Mutating a nanobody against a Treponema DUF2442 domain-containing protein

Target, DUF2442 domain-containing protein from Treponema: MIYPTEVQYLHDYELLITFSNGEKRVYDGQDDITQGIFTQLKNKAFFARARIERGTVVWNDELDIAPEALYAESVLCTE

Starting nanobody, numbered sequentially along the chain: QVQLQESGGGLVQPGGSLRLSCAASGTISGMDKMGWYRQAPGKERELVASINSDDYIKYAESVEGRFTISRDNVKNTLYLQMNSLKPEDTAMYYCRDKVHKSWGQGTQVTVSS

Structure prediction before any mutation:
């Protein structure tokens, strides 16, 4: 199973995520921040606090994204 | 570079259907991560539906069950089938290639009686 192991805030609503298979991918959260409870993430300072917890990217106990969604929606970083 | 051209918008009555198309051209290495977005006057552009190369699909809550995203990799065309249209679906609809960060020019959908 592929899951995130590291996360780094880039800018805007973008995260650089390292996955368990060694890939580095850019996740663009722009799509999610207009939806439901994820609207809290429109605050970039809060968005930037993304961390790895419970095997995925988490902001707090209510706000996380499933590992499979992060991998499917992210784009391989080509430098 | 990827160029995107939307079509299929128009005026339709509530409860009606429309099918949007987005033709992709230019430097194409496959339509890996594509999406439909919309923007109503005075509102922010929002995701409607997205699809990736392994058929992972995501819909906005407001359209789930009514809209269907699909693609034809032979024709390099992205589709959005919109059923049970409501006045709140009125917006300019845009196609996006999320890998190349490219936008189309948009096609207007207007739902009114």
């Amino acid at each position: 199973m592929i899951y995130p192991t590291e996360v780094q805030y880039l800018h805007d609503y973008e995260l650089l995520i390292t996955f368990s298979n060694g890939e580095k991918r850019v996740y663009d959260g722009q799509d999610d921040i207009t939806q439901g409870i994820f609207t809290q993430l429109k605050n970039k300072a809060f968005f930037a606090r993304a961390r790895i917890e419970r095997g995925t990217v988490v902001w707090n106990d209510e706000l996380d994204i499933a590992p499979e969604a992060l991998y499917a929606e992210s784009v391989l970083c080509t430098e | 570079q990827v160029q995107l051209q939307e079509s299929g918008g128009g005026l339709v009555q509530p409860g009606g259907s429309l099918r949007l198309s987005c033709a992709a051209s230019g430097t194409i290495s496959g339509m890996d991560k594509m999406g439909w977005y919309r923007q109503a006057p005075g509102k922010e552009r929002e995701l409607v539906a997205s699809i990736n190369s392994d058929d992972y699909i995501k819909y906005a809550e407001s359209v789930e069950g009514r809209f269907t995203i699909s693609r034809d990799n032979v024709k390099n065309t992205l589709y959005l089938q919109m059923n049970s249209l409501k006045p709140e679906d009125t917006a300019m609809y845009y196609c996006r290639d999320k890998v190349h960060k490219s936008w189309g020019q948009g096609t207007q959908v207007t739902v009114s009686s």

All structures and binding changes were predicted computationally, and none was confirmed by measurement.

The first mutant, S53F with V99Q and H100T, was classified as strongly affinity-reducing in prediction against the starting design, which remained the incumbent. In the binder's CDR3, V99 had packed against target V75, while S53 and H100 had made no steady contact. The mutant could not be placed reliably on the target, and no single mutation could be blamed.

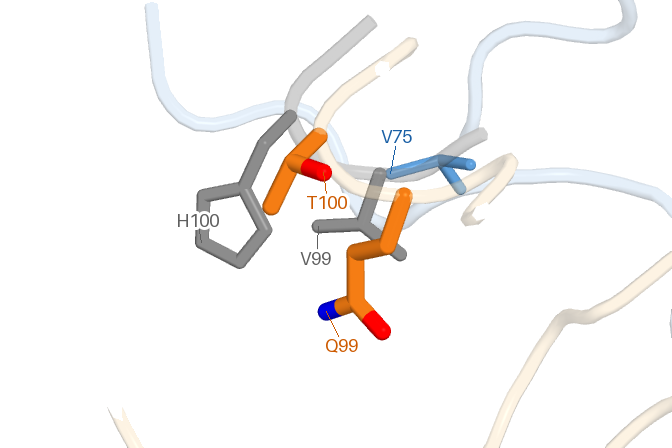
V99Q and H100T beside target V75, with old side chains in gray, new ones in orange and target residues in blue. Throughout, dashed lines are the polar contacts of just the one model drawn; a bond that most other predictions lack is treated as absent in the text.

K33M was assessed alone, and the binder was predicted to underperform the incumbent by a wide margin. K33, in CDR1, had hydrogen-bonded to the backbone of target A72 and S74 and rested against E73, S74 and V75, although its charge lay close to the positive target R25. Methionine removed that charge but could not donate those hydrogen bonds, which may explain why no dependable complex emerged.

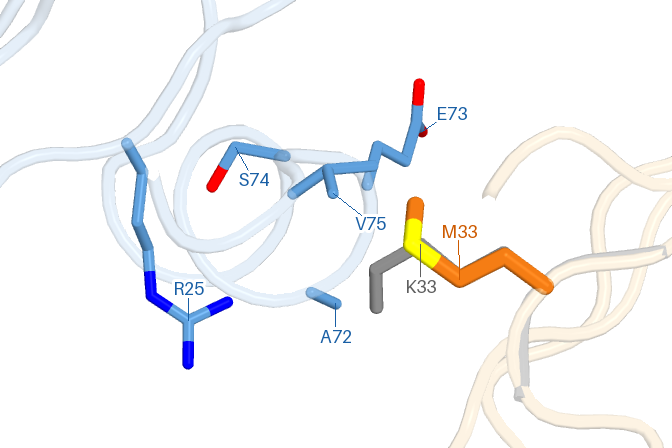
K33M laid onto the earlier pose, with target R25 and A72 to V75.

Upon K33G, N52Y and V99D, the complex was predicted to form less readily, and its geometry was uncertain. Glycine removed the side chain at binder position 33, tyrosine replaced a CDR2 asparagine that had bonded to the backbone of target A72, and aspartate put a charge where valine had met target V75. Any of these could have contributed.

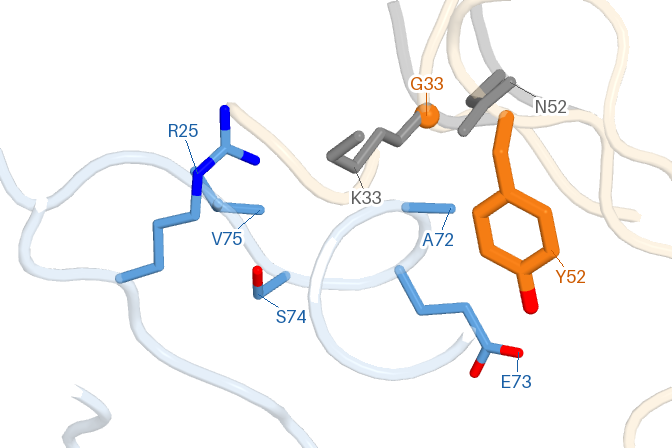
K33G and N52Y laid onto the earlier pose, with target R25 and A72 to V75.

The K33L, S53K and V99Q mutant was predicted to be better able to bind the target, and it became the incumbent. Binder L33 kept the packing against target E73 and V75, giving up the backbone hydrogen bonds but also the like charge near target R25. Binder K53 found no steady partner, Q99 only grazed target V75, and K101 lost its salt bridge to target E14. Relief of repulsion with packing preserved was a plausible explanation, though this mutant did not separate the three mutations.

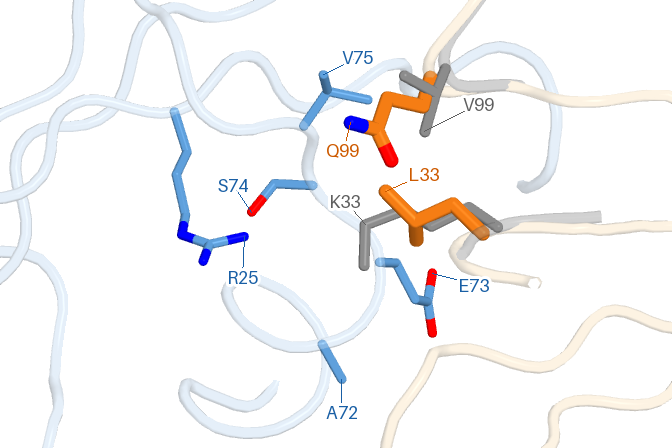
K33L and V99Q with target R25 and A72 to V75.

R96S was flagged for a possible large loss of predicted affinity. Binder R96, in CDR3, had made no steady contact with the target, and the mutant gave no reliable complex, so the contacts did not explain the result.

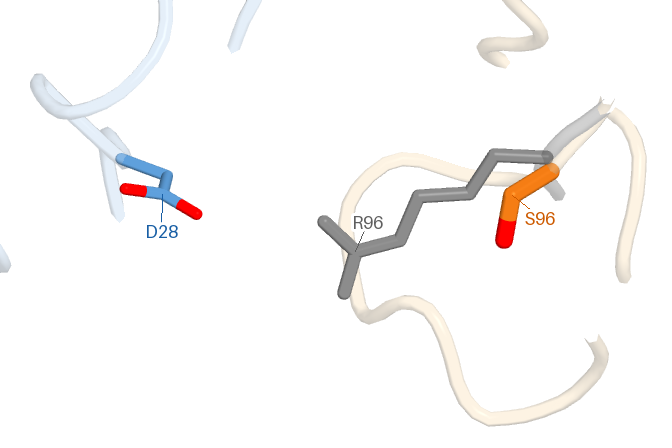
R96S laid onto the earlier pose, with target D28.

The mutant carrying L33I, Y56D and K98S received a computed classification of strongly affinity-reducing. Binder Y56, in CDR2, had lain across target E68, A69, A72 and E73 and hydrogen-bonded to E73. Binder K98 had formed a salt bridge with target D31 and a hydrogen bond to the E73 backbone. Adding an acid and removing a base probably suited this acidic surface poorly, and isoleucine may also have disturbed packing on target V75. No trustworthy structure was available to check either idea.

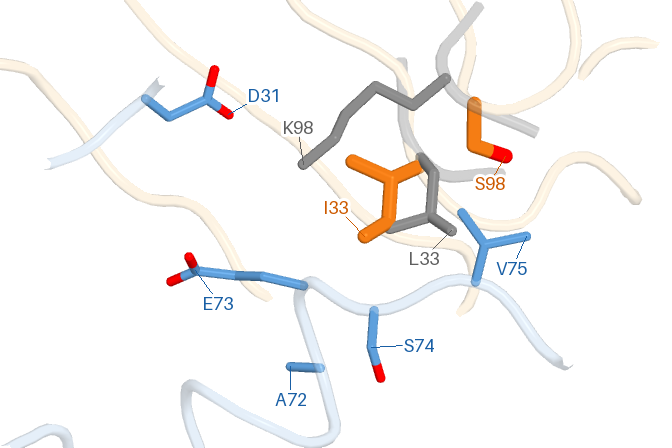
L33I and K98S laid onto the earlier pose, with target D31 and A72 to V75.

S29A, D32E and D54G were assessed together, and the binder was predicted to perform like the incumbent, which was kept. None of the three original residues had touched the target steadily. The longer E32, in the binder's CDR1, reached target R25 to form a salt bridge, while A29 and G54 stayed out of contact. Binder Q99 also settled against target V75, and K101 paired again with target E14. The added contacts brought no net benefit.

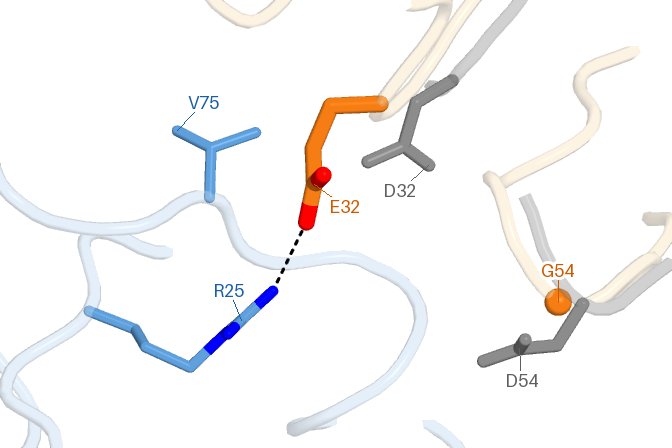
Binder D32E and D54G with target R25 and V75.

Upon L33I, N52E and Y56G, the complex was expected to form far less readily. The original residues had all engaged the target stretch from E68 to V75, and the mutant had no well-defined position there. Glycine removed the aromatic ring, and glutamate replaced a hydrogen-bond donor with a negative charge near target E73. Both were plausible costs, and the effect of isoleucine again could not be separated.

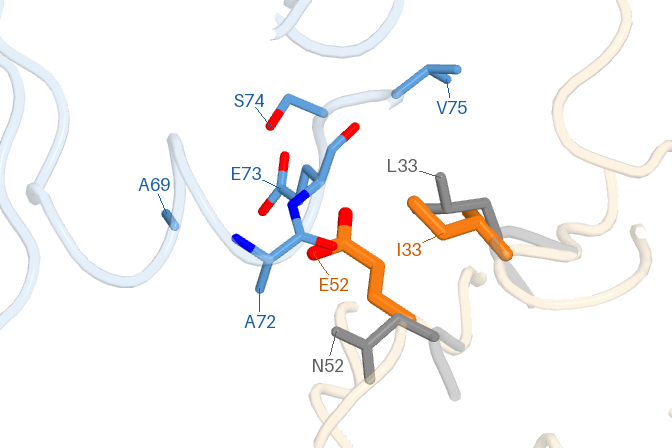
L33I and N52E laid onto the earlier pose, with target A69 and A72 to V75.

The D32E, L33K and D54G mutations were predicted to leave the binder much less able to bind the target. No convincing complex was obtained. D32E and D54G had been tolerated alongside S29A, so suspicion fell on L33K, which swapped the leucine resting on target E73 and V75 for the lysine previously seen near target R25.

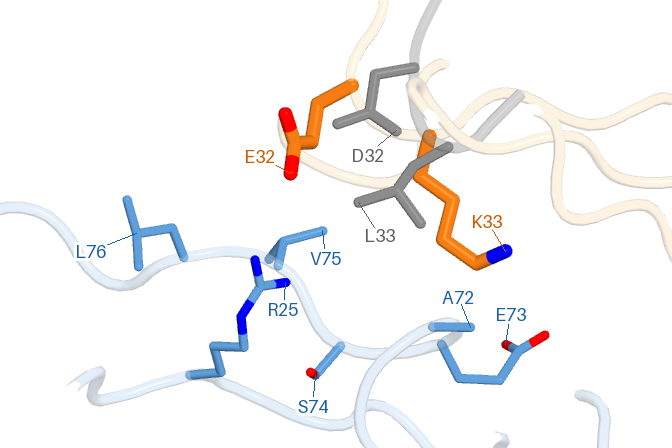
Binder L33K and D32E with target R25 and A72 to L76.

The combination of L33K, M34I and H100S drew a flag for a possible large drop in computed affinity. Binder K33 packed along target E73 to V75 and bonded to the S74 backbone, but once more sat near target R25. Binder positions 34 and 100 had no steady contact before or after. The salt bridge from binder K101 to target E14 returned without rescuing the mutant, and charge repulsion remained a likely cause.

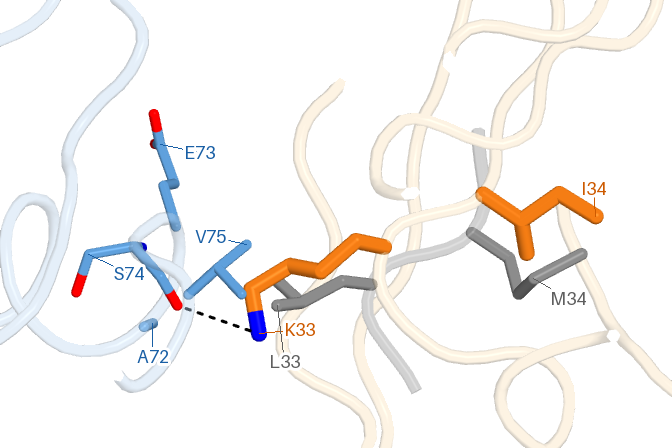
L33K and M34I with target A72 to V75.

The R96N mutant was classified by prediction as strongly affinity-reducing. Like serine, asparagine left the binder without a reliable placement. Since R96 had no steady target partner, an indirect role, such as supporting CDR3 or supplying positive charge near an acidic surface, could only be conjectured.

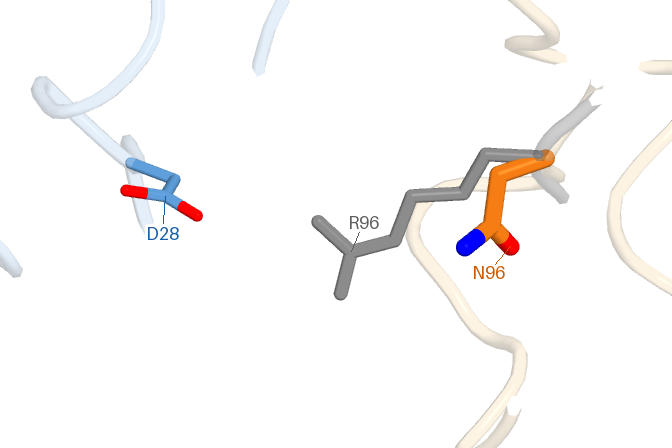
R96N laid onto the earlier pose, with target D28.

When N52P, Y56G and Q99E were assessed, the modelled binder fell far short of the incumbent. Proline could not supply the hydrogen bond that N52 had made to target A72, glycine removed the ring covering target A69, A72 and E73, and glutamate added a charge where Q99 had brushed target V75. The complex was too uncertain to inspect, but disruption of CDR2 seemed a reasonable inference.

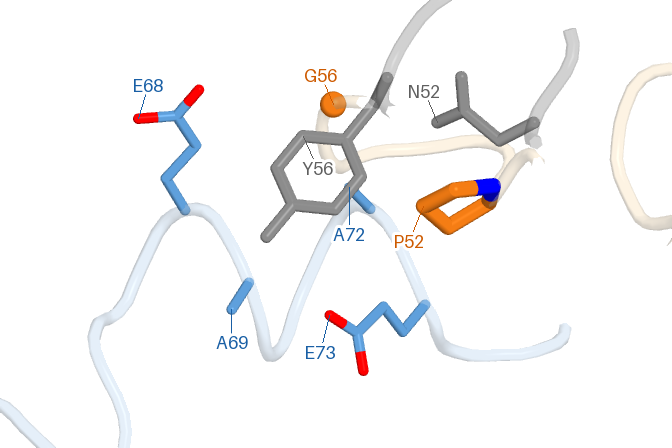
Y56G and N52P laid onto the earlier pose, with target E68, A69, A72 and E73.

Upon L33K alone, the complex was predicted to form much less readily. Binder K33 regained its hydrogen bonds to the backbone of target A72 and S74, along with its closeness to target R25. This isolated the value of leucine, which did better despite making fewer polar contacts. Avoiding repulsion probably mattered, but the poor result with uncharged methionine in the starting design suggested that shape mattered too.

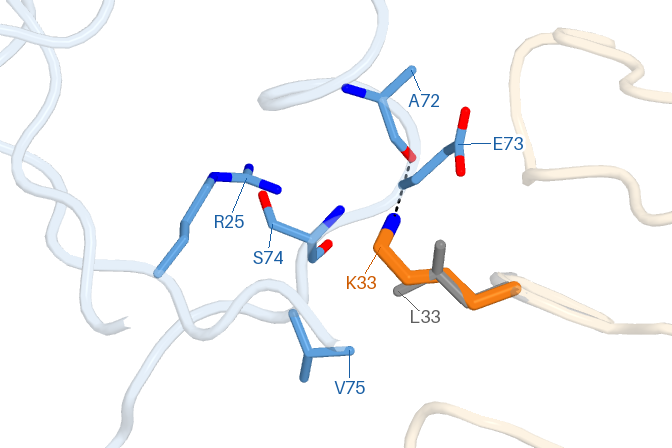
L33K with target R25 and A72 to V75.

The N52S mutant was expected to be far less able to bind the target. Binder S52 still touched target A72 but no longer hydrogen-bonded to its backbone, and binder Y56 lost its hydrogen bond to target E73. Serine may have been too short to hold this part of CDR2 in the same arrangement.

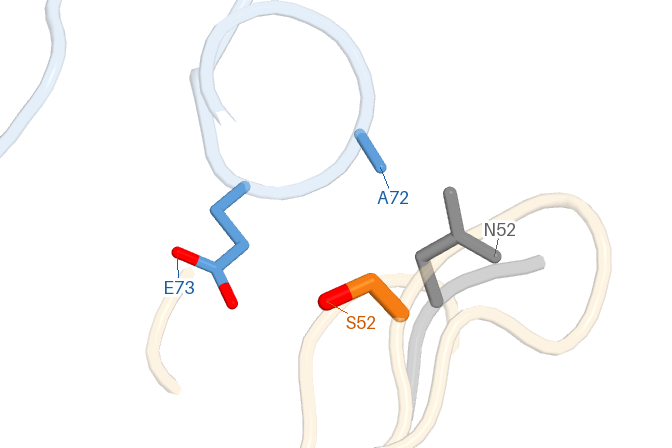
N52S with target A72 and E73.

H100S was flagged for a possible gain in predicted affinity, and this mutant became the incumbent. Neither histidine nor serine at this CDR3 position contacted the target steadily, but both neighbours gained contacts: binder Q99 packed against target V75, and K101 recovered its salt bridge with target E14. The smaller residue may have let the loop sit better. The same mutation had appeared with L33K and M34I, where the lysine probably masked any benefit.

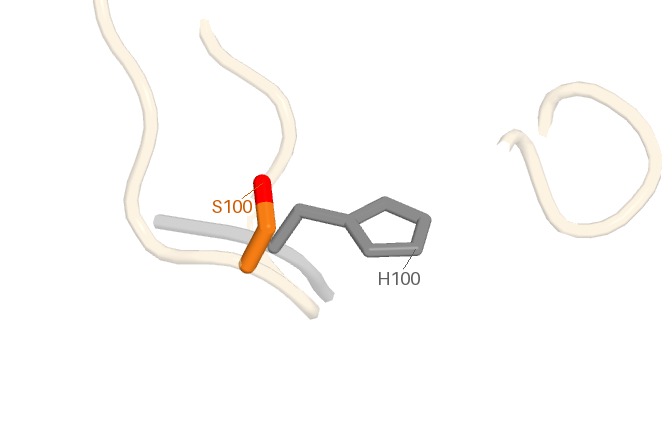
H100S, with no target residue close enough to be drawn.

For the K98R mutant, the computed classification was strongly affinity-reducing. Arginine kept the salt bridge to target D31 but lost lysine's hydrogen bond to the backbone of target E73, and binder Y56 lost its packing on target A69. Positive charge alone was thus insufficient, perhaps because the broad guanidinium group fitted poorly where lysine's compact amine had reached the backbone.

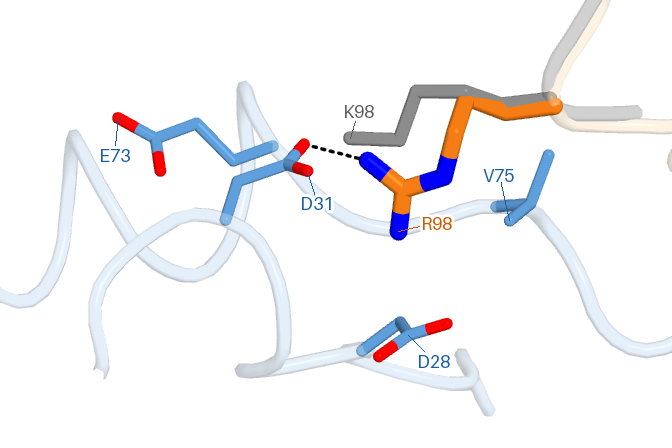
K98R with target D28, D31, E73 and V75.

With D32E, L33K and S100T, the binder was predicted to underperform the incumbent greatly. Binder E32 paired with target R25 and touched V75, K33 kept the packing of L33 and added a salt bridge to target E73, and T100 stayed out of contact. Elsewhere, binder E44 lost its salt bridge to target K42, and Y56 lost both its packing on target A69 and its hydrogen bond to E73. The new charge pairs appeared to come at the expense of the wider interface.

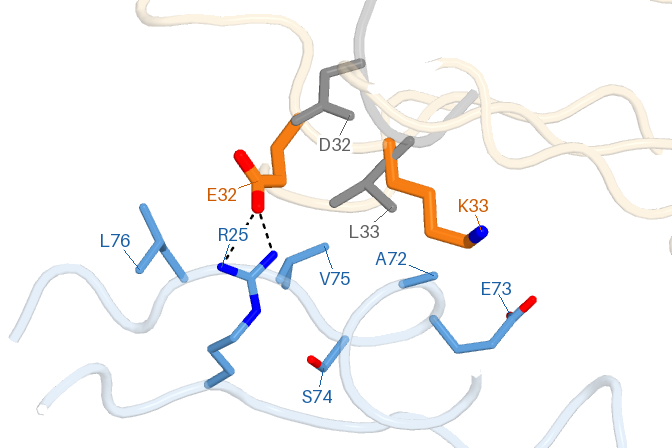
Binder L33K and D32E with target R25 and A72 to L76.

Upon K53I, Y56H and K58R, all in CDR2, the complex was predicted to form more readily, and the mutant became the incumbent. Where K53 had lacked a partner, I53 packed against target Y71 and A72 and made a backbone-to-backbone hydrogen bond with A72. Binder H56 kept a ring against target A72 and E73, without tyrosine's hydrogen bond or its contact with A69. Binder R58 retained the salt bridges to target D32 and E73 and added packing and a backbone hydrogen bond at target D31. Meanwhile, binder N52 traded its bond to target A72 for packing on E73, and K98 lost its salt bridge to target D31. The gains at positions 53 and 58 plausibly outweighed these losses, though none of the three mutations was tested alone.

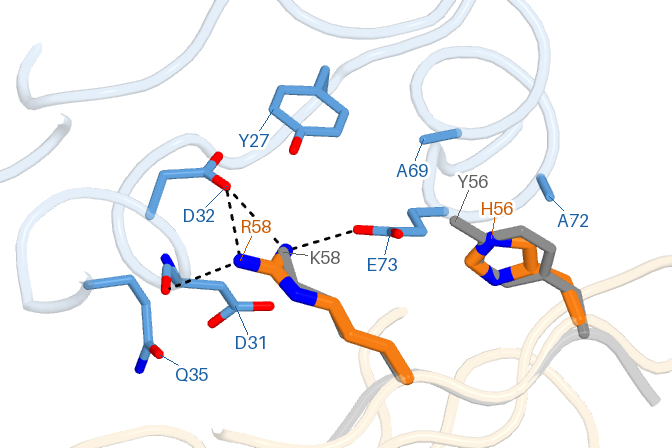
K58R and Y56H with target residues including D31, D32, A69, A72 and E73.

This last mutant was the best design overall and was predicted to bind far better than the start. Its net mutations were K33L, S53I, Y56H, K58R, V99Q and H100S.

Final design: QVQLQESGGGLVQPGGSLRLSCAASGTISGMDLMGWYRQAPGKERELVASINIDDHIRYAESVEGRFTISRDNVKNTLYLQMNSLKPEDTAMYYCRDKQSKSWGQGTQVTVSS

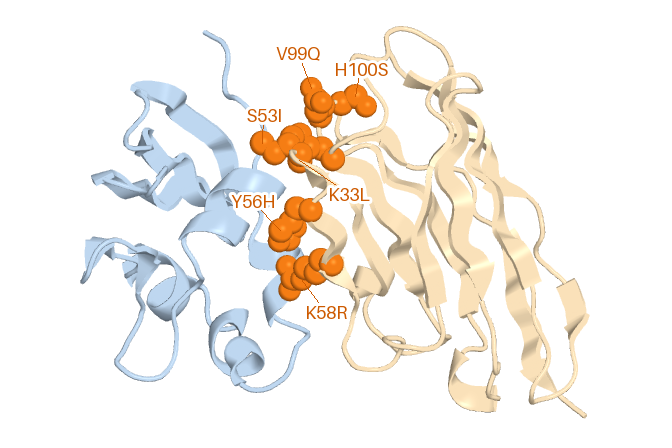
The whole final complex, with the target in pale blue, the binder in pale orange and side chains that differ from the start as orange spheres.

The predictions favored a binder that packed closely along target Y71 to V75 and offered positive charge to the acidic patch of target D31, D32 and E73. Single mutations supported leucine at binder position 33, asparagine at 52 and lysine at 98, as well as arginine at 96 and a small serine at 100, although these last two made no steady target contact. A hydrophobic I53, a ring at 56 and a long, basic R58 were favored as a group. In the confidently modelled final interface, binder Q99 met target V75 and K101 paired with target E14. The unmutated framework also took part, with binder Y37 and L47 on target D31, E44 on target K42 and E46 on target T34.

The predictions disfavored lysine or methionine at binder position 33, serine at 52, serine or asparagine at 96, and even the conservative change to arginine at 98. Mutants that replaced the ring at 56 with glycine or aspartate also fared badly, always alongside other mutations. Extra salt bridges alone did not reliably improve predicted binding, and side chains that preserved the fit of their neighbours appeared to matter more.